# Substitutions in a minibinder against a Rhododendron S-protein homolog

Target, an S-protein homolog from Rhododendron: MSYHTNHVLLLALTLMAMHQSPVAKSVTLAIGSVFIFNQVPGPLNIHCQSDHKDFGPRTLPPFDVLEWNVSIVIGKTEVYSCDMSSGNLHGRFDLFDSRTDWNTERCGIKNFDCSWKVAEDGVFLFSAKKGDYVVQYPWSK

Starting minibinder: MAELIDIGARLDEEGILRLAILFRFEDRLRVARIKGPATEERMREIAERLRREFEAEILEERRESSRTYSIAFRLAKTGRRYTLRFLFR

Co-folded model of the target and the binder:
């Protein structure tokens, strides 16, 4: 075992550390998705938007899924709100908040995958801690 | 290795079965979308895939009406129950 072998290994580790760039202002902390599963046995009119993105009005067929990607970026706040209606059911709900949903494990323990179920009796979010859906919002009157 | 989160099925305007499966795989949520003919043979195939791929115990398969077919099942790992309901035209 020679000192030459140790010096080469140390140098290589140092170079690997130098190639790992420091955190930049636009560094993404986490990536995830929001899923909205229409469990109303009818079409769901839905319009989701944030300050920076507007998906436009859509009609989600019964028992189908709407999904989009989200990112948590240092120094940026993103909140998605969705207007929903199906027959007499209606409401406007916040389905993603970048400051709370990743910190509180509301959408997941290891990733920001938020699974919403829209049903006749309410709007539910899947709880990783409980292993089941938990009602978050009642429909509006 | 996949964990079932939710599932739904419908007939589209052309009478084709469309199945959406929301599941966790490798710590991420994913959606599988499957389409095909709406037949009892297909329903048995769906039930068998639930057993094999998600370790589901099929509790009941039945035609609830001339327009509705259902599969009730339980996940072996969590005990959580689901009813997959199909609405025929």

All structures and binding outcomes here were predicted computationally, and none was measured in an experiment.

1. Leu22→Val, Arg80→Ile and Leu87→Asn in the binder had a strongly negative predicted effect relative to the starting design, which served as the reference. Leu22 had packed on target Phe35 and Phe37, Arg80 had hydrogen-bonded to the backbone of target Gly131, and Leu87 had only grazed target Phe63. The mutant could not be placed reliably on the target. The shorter valine may have covered the two aromatic rings poorly, but its effect was not isolated.

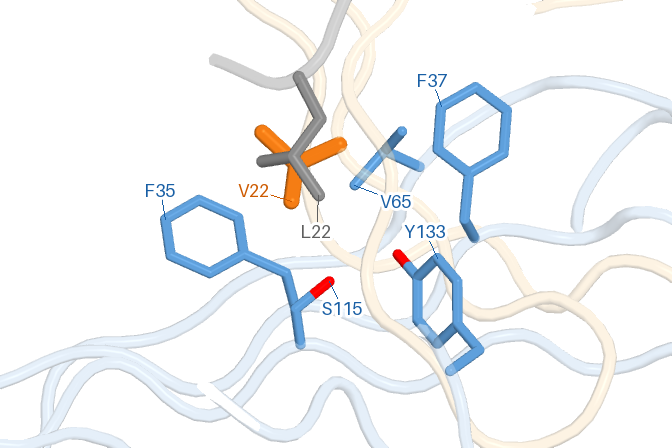
Binder Leu22→Val overlaid on the reference pose, with the old side chain gray, the new one orange and target residues, including Phe35 and Phe37, blue. These views use one predicted model apiece and draw its polar contacts as dashes; a bond that most other predictions lack is treated as absent in the text.

2. With Ile7→Val, Ala20→Ser and Leu29→Ile, predicted affinity decreased. Val7 kept the backbone hydrogen bond to target Gln39. Where alanine had made only glancing contacts, Ser20 packed on target Phe37 and hydrogen-bonded to the backbone of target Phe63. Ile29 still met target Phe35 and Asp113 but no longer Ser115, a small change that did not clearly explain the result.

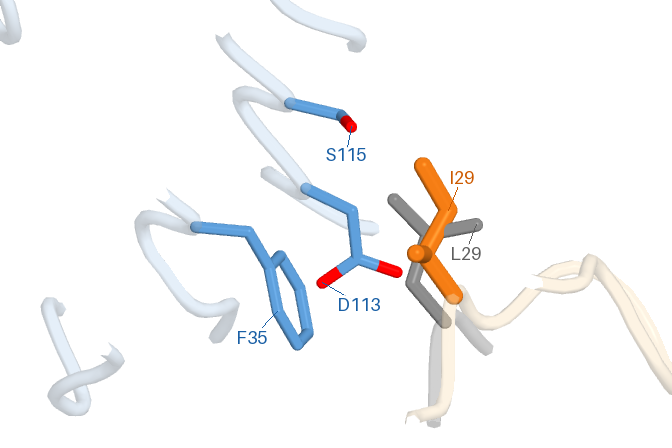
Binder Leu29→Ile beside target Phe35, Asp113 and Ser115.

3. Leu29→Ile, Val31→Ala and Phe88→Arg left predicted affinity about unchanged, and the reference was retained. This time Ile29 preserved all of leucine's contacts. Ala31 still rested on target Phe35, and position 88 had no lasting target contact in either form. Binder Asp27 lost its salt bridge to target Lys110, which suggested that this charge pair was dispensable.

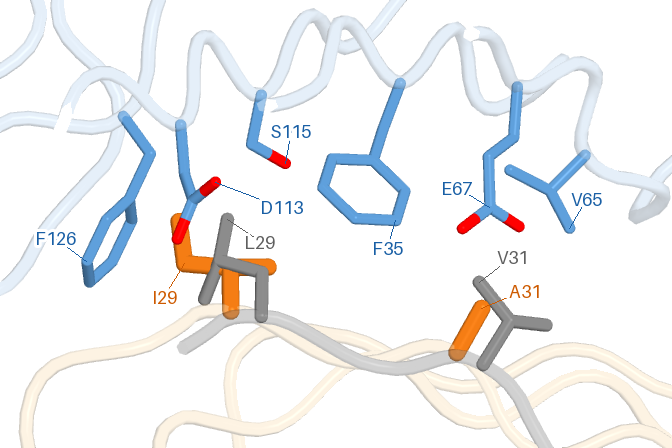
Binder Leu29→Ile and Val31→Ala, with target residues including Phe35, Val65 and Asp113.

4. The combination of Ala20→Ser, Asp27→Gly and Leu29→Met was computed to be favorable, and this mutant became the reference. Ser20 again engaged target Phe37 and the Phe63 backbone. Gly27 gave up the salt bridge to target Lys110 but kept the backbone hydrogen bond to target Asn111. Met29 held on to target Phe35 and Asp113 while exchanging Ser115 for Phe126. Its longer, flexible side chain plausibly suited the span between two aromatic rings, although the gain belonged to the substitutions as a group.

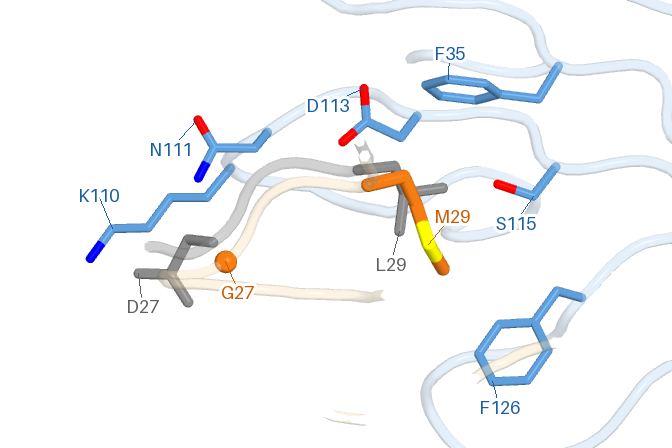
Binder Leu29→Met and Asp27→Gly, with target residues including Phe35, Lys110, Asn111 and Phe126.

5. For Ile7→Val, Leu22→Asp and Val31→Phe, predicted affinity decreased sharply. No dependable complex emerged, so only the old contacts offered clues. Aspartate would have put a charge against target Phe35 and Phe37, where shedding its water should be costly. Phenylalanine might also have crowded the space that Val31 had occupied against target Phe35 and Val65.

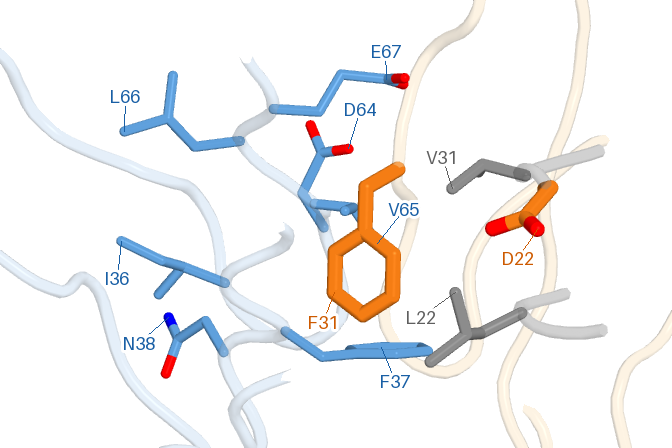
Binder Val31→Phe and Leu22→Asp overlaid on the reference pose, near target Phe37, Val65 and Glu67.

6. Ile5→Val, Asp6→Ser and Arg28→Tyr were computed to be highly unfavorable. Val5 still packed on target Phe126 and Tyr133, and Ser6 kept aspartate's partners, including the hydrogen bond to target Gln39. Tyr28 stayed against target Asn111 but lost both the packing and the salt bridge that arginine had made with target Asp113. The missing positive charge was the most visible candidate for the cause, though the smaller side chains at 5 and 6 could have contributed.

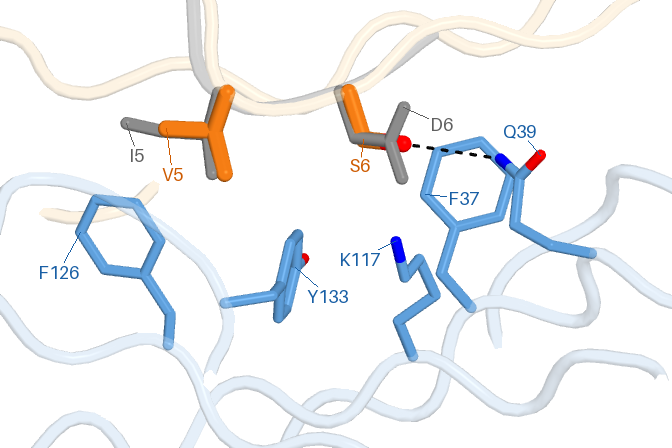
Binder Asp6→Ser and Ile5→Val, with target residues including Phe37, Gln39, Phe126 and Tyr133.

7. The predicted effect of Leu22→Val, Arg28→Gln and Arg80→Leu was strongly negative, and the binding geometry was uncertain. The substitutions shortened the side chain lying on target Phe35 and Phe37 and removed the charges that had paired with target Asp113 and Asp132. As in mutant 1, Val22 came with the loss of Arg80, so their effects could not be separated.

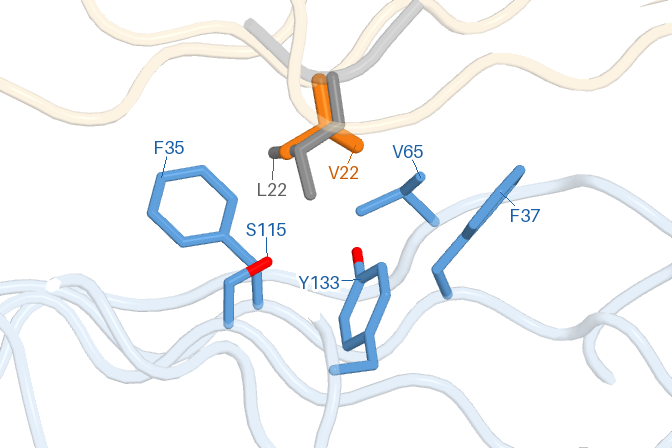
Binder Leu22→Val among target Phe35, Phe37, Val65, Ser115 and Tyr133.

8. Leu11→Val and Met43→Phe increased predicted affinity, and both were carried into the new reference. Neither position, in the binder's first strand and first helix respectively, made a persistent target contact before or after. The contacts therefore did not explain the gain, which may have arisen within the binder's own fold.

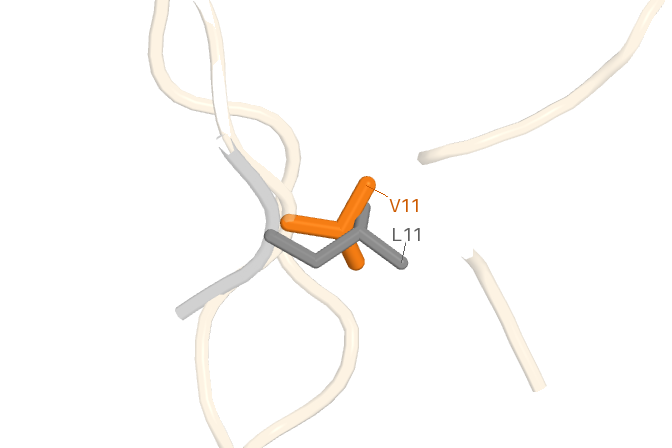
Binder Leu11→Val, with no target residue near enough to be drawn.

9. Ile7→Trp, Arg24→Val and Gly27→Leu produced a large decrease in predicted affinity, with no trustworthy placement of the binder. In the reference, Ile7 had made a backbone hydrogen bond to target Gln39, Arg24 had brushed target Phe126 and Ala128, and Gly27 had lightly touched target Asn111 and Asp113. Added bulk at 7 or reduced loop flexibility at 27 could have interfered, but neither was tested alone.

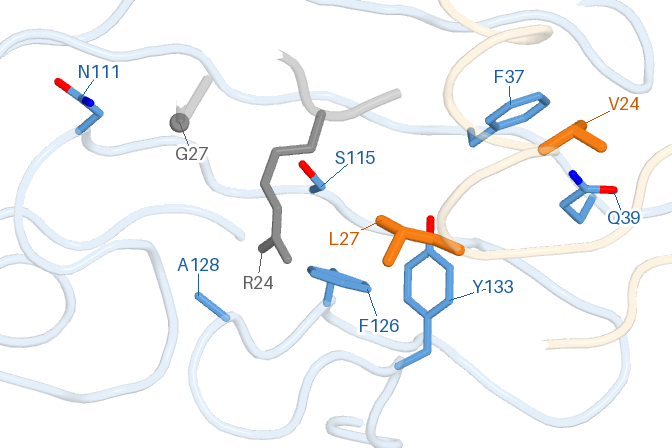
Binder Gly27→Leu and Arg24→Val overlaid on the reference pose, near target Asn111, Phe126 and Ala128.

10. The mutant carrying Ile7→Val and Leu22→Phe was computed to be unfavorable. Val7 preserved the backbone bond to target Gln39, while Phe22 kept target Phe35 and Phe37 and also reached Ser115. Wider contact thus brought no net benefit. The rigid ring may have fitted less well than leucine, or Val7 may have carried a cost that its contacts did not reveal.

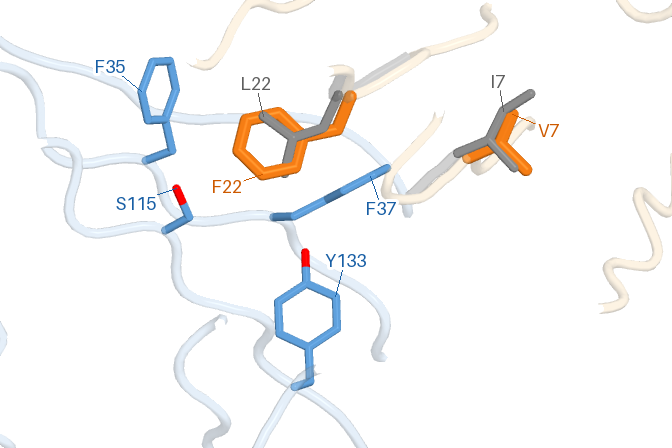
Binder Leu22→Phe and Ile7→Val, with target Phe35, Phe37, Ser115 and Tyr133.

11. Met29→Asn with Arg80→Leu had a large negative predicted effect. Asn29 gained a hydrogen bond to target Ser115 but did not reach target Phe126. Leu80 lay against target Asp132, without arginine's hydrogen bond to the Gly131 backbone, and binder Ile5 lost its packing on target Tyr133. The new polar contact apparently could not make up for these losses.

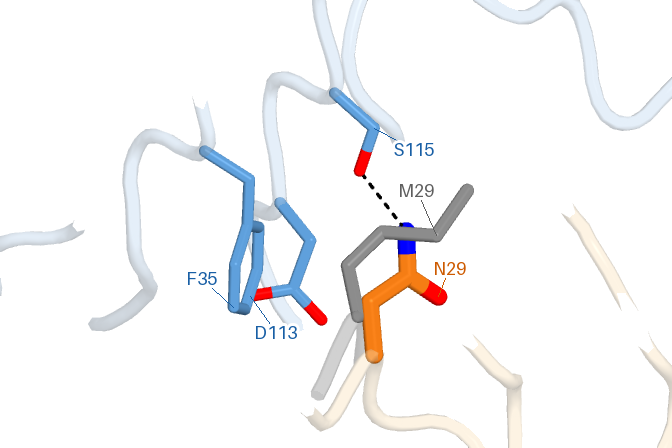
Binder Met29→Asn, with the old binder overlaid on the new pose beside target Phe35, Asp113 and Ser115.

12. After Ser20→Leu and Arg33→Val, predicted affinity decreased steeply, and the complex could not be modelled with confidence. Ser20 had hydrogen-bonded to the backbone of target Phe63, while Arg33 had bonded to the backbone of target Val65 and paired with target Glu67. Neither hydrocarbon side chain could supply those interactions, and leucine may have been too large for position 20.

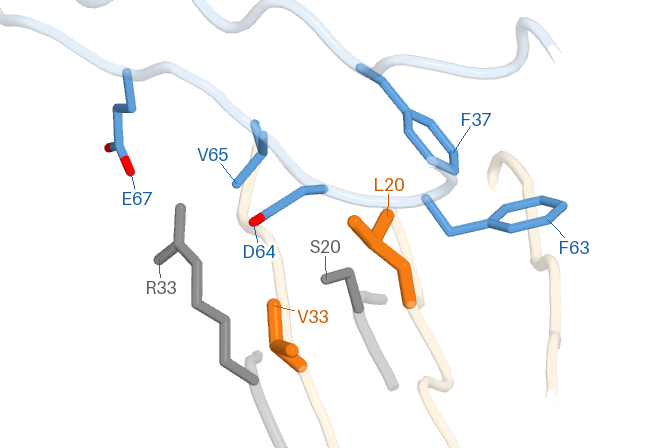
Binder Ser20→Leu and Arg33→Val, with target Phe37, Phe63, Asp64, Val65 and Glu67.

13. Asp6→Asn and Ser20→Lys were computed to be strongly unfavorable. Asn6 retained the contacts with target Phe37, Gln39 and Tyr133. Lys20 traded the hydrogen bond to the target Phe63 backbone for a salt bridge with target Asp64, and binder Ile7 lost its backbone bond to target Gln39. One reading, consistent with mutant 12, was that a long side chain at 20 disturbed the close approach of the binder's first strand.

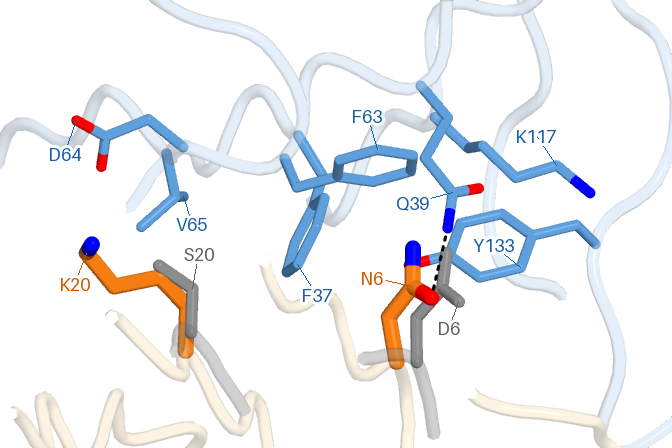
Binder Asp6→Asn and Ser20→Lys, with target residues including Phe37, Gln39, Phe63 and Asp64.

14. For Arg10→Ser and Val31→Ile, the predicted effect was negative. Ser10 still touched target Pro62 and hydrogen-bonded to its backbone, but lost target Pro61 and the salt bridge to target Asp64, which paired with binder Arg18 instead. Ile31 kept valine's partners. Binder Ile5 and Ile7 lost their links to target Tyr133 and Gln39 respectively, suggesting that the first strand was less well seated.

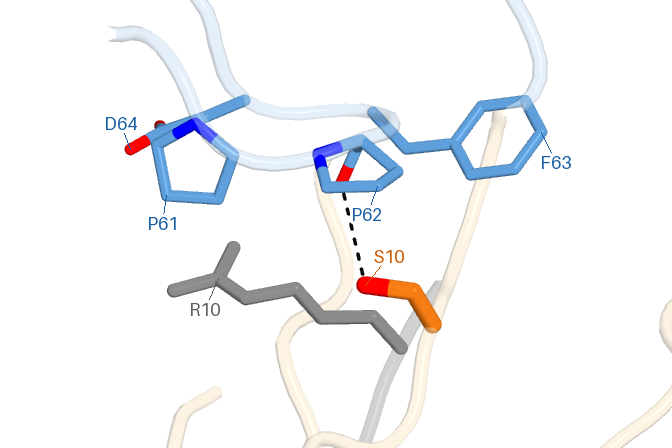
Binder Arg10→Ser beside target Pro61, Pro62, Phe63 and Asp64.

15. Leu17→Val, Glu61→Asp and Thr68→Leu had a positive predicted effect, and the mutant took over as the reference. These positions lay in the binder's second, fourth and fifth strands, and none touched the target consistently before or after substitution. The contacts offered no explanation for the improvement.

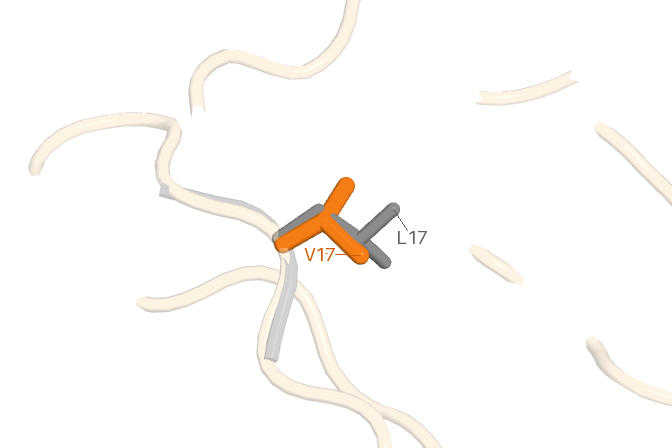
Binder Leu17→Val, with no target residue within drawing distance.

16. Asp6→Asn, Val17→Ala and Gly36→Val decreased predicted affinity. Asn6 again kept aspartate's contacts, and positions 17 and 36 remained without stable target partners. Binder Ser20 and Arg33 gained polar contacts with target Asp64, but Ile5 came off target Tyr133 and Met29 came off target Phe126. The lost nonpolar packing may have outweighed the polar gains.

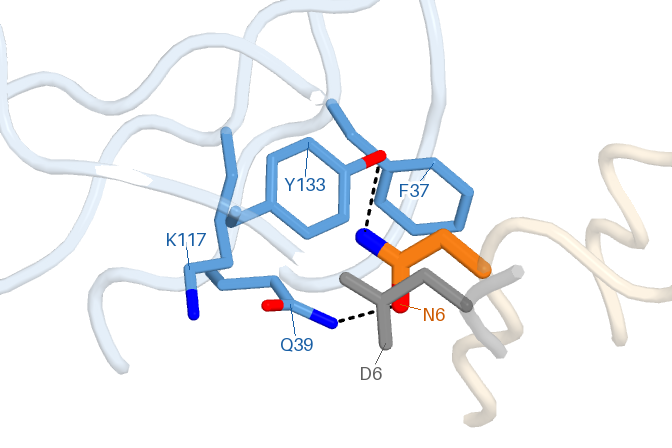
Binder Asp6→Asn among target Phe37, Gln39, Lys117 and Tyr133.

17. Together, Gly8→Ala, Met29→Leu and Asp61→Thr were computed to be very unfavorable. Ala8 pressed on target Phe37, Gln39 and Phe63, which glycine had only skimmed. Leu29 fell short of target Phe126, and binder position 61 stayed out of the interface. Despite new contacts around target Phe63 and Asp64, binder Ile5, Ile7 and Arg10 lost their links to target Tyr133, Gln39 and Pro61 respectively. The added methyl group may have displaced the first strand, compounding the change at 29.

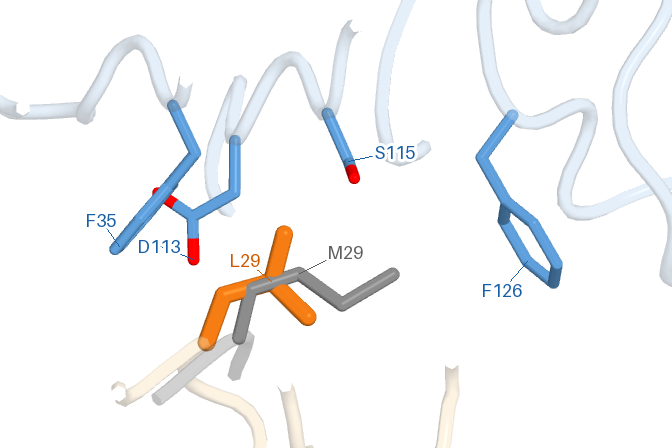
Binder Met29→Leu beside target Phe35, Asp113, Ser115 and Phe126.

18. With Ile7→Thr, Leu22→His and Met29→Gln, predicted affinity decreased greatly, and no reliable bound arrangement was found. Leu22 and Met29 had together covered target Phe35, Phe37 and Phe126, and their more polar replacements probably matched that aromatic surface poorly. The role of position 7, previously bonded through its backbone to target Gln39, remained unclear.

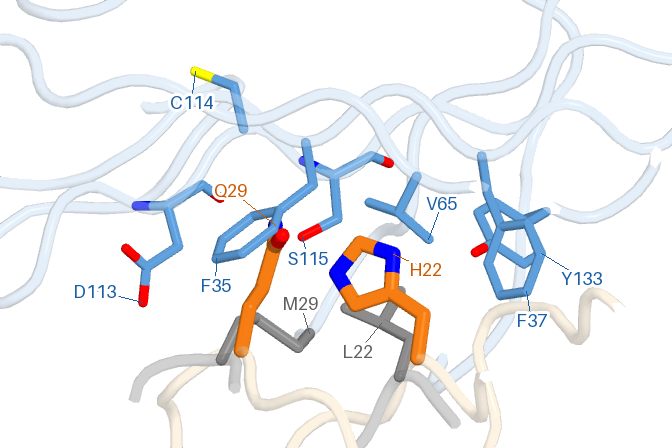
Binder Met29→Gln and Leu22→His overlaid on the reference pose, near target Phe35, Phe37 and Asp113.

The best design overall was mutant 15: MAELIDIGARVDEEGIVRLSILFRFEGRMRVARIKGPATEERFREIAERLRREFEAEILEDRRESSRLYSIAFRLAKTGRRYTLRFLFR

It carried Leu11→Val, Leu17→Val, Ala20→Ser, Asp27→Gly, Leu29→Met, Met43→Phe, Glu61→Asp and Thr68→Leu. Their combined predicted effect relative to the start was strongly positive, and the interface was modelled with confidence.

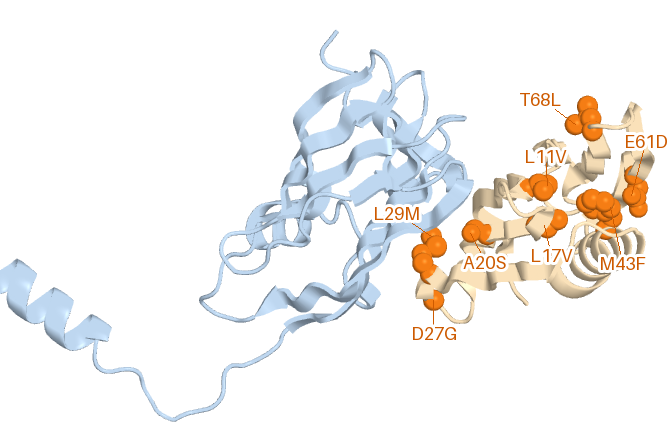
The whole final complex, with the target pale blue, the binder pale orange and the side chains that differ from the start as orange spheres.

The predictions favored a binder that covered the target's aromatic strand surface with fitted nonpolar side chains: Leu22 on target Phe35 and Phe37, Met29 between target Phe35 and Phe126, Ile5 on target Phe126 and Tyr133, and a modest residue such as Val31 on target Phe35 and Val65. Around this patch they favored positive charges facing the target's acidic residues, with binder Arg10, Arg28, Arg33 and Arg80 paired with target Asp64, Asp113, Glu67 and Asp132 respectively. They also favored keeping the hydrogen bonds from binder Asp6 and the Ile7 backbone to target Gln39, along with small residues at binder positions 8, 20 and 27.

The changes to avoid, by these predictions, were replacing binder Leu22, putting a polar side chain at 29 or a long one at 20, and removing the salt-bridging arginines. An added hydrogen bond or salt bridge did not rescue mutants that lost aromatic packing or the backbone bond to target Gln39, whereas some substitutions away from the interface were computed to help. Because every mutant combined substitutions, each preference at a single position remained an inference.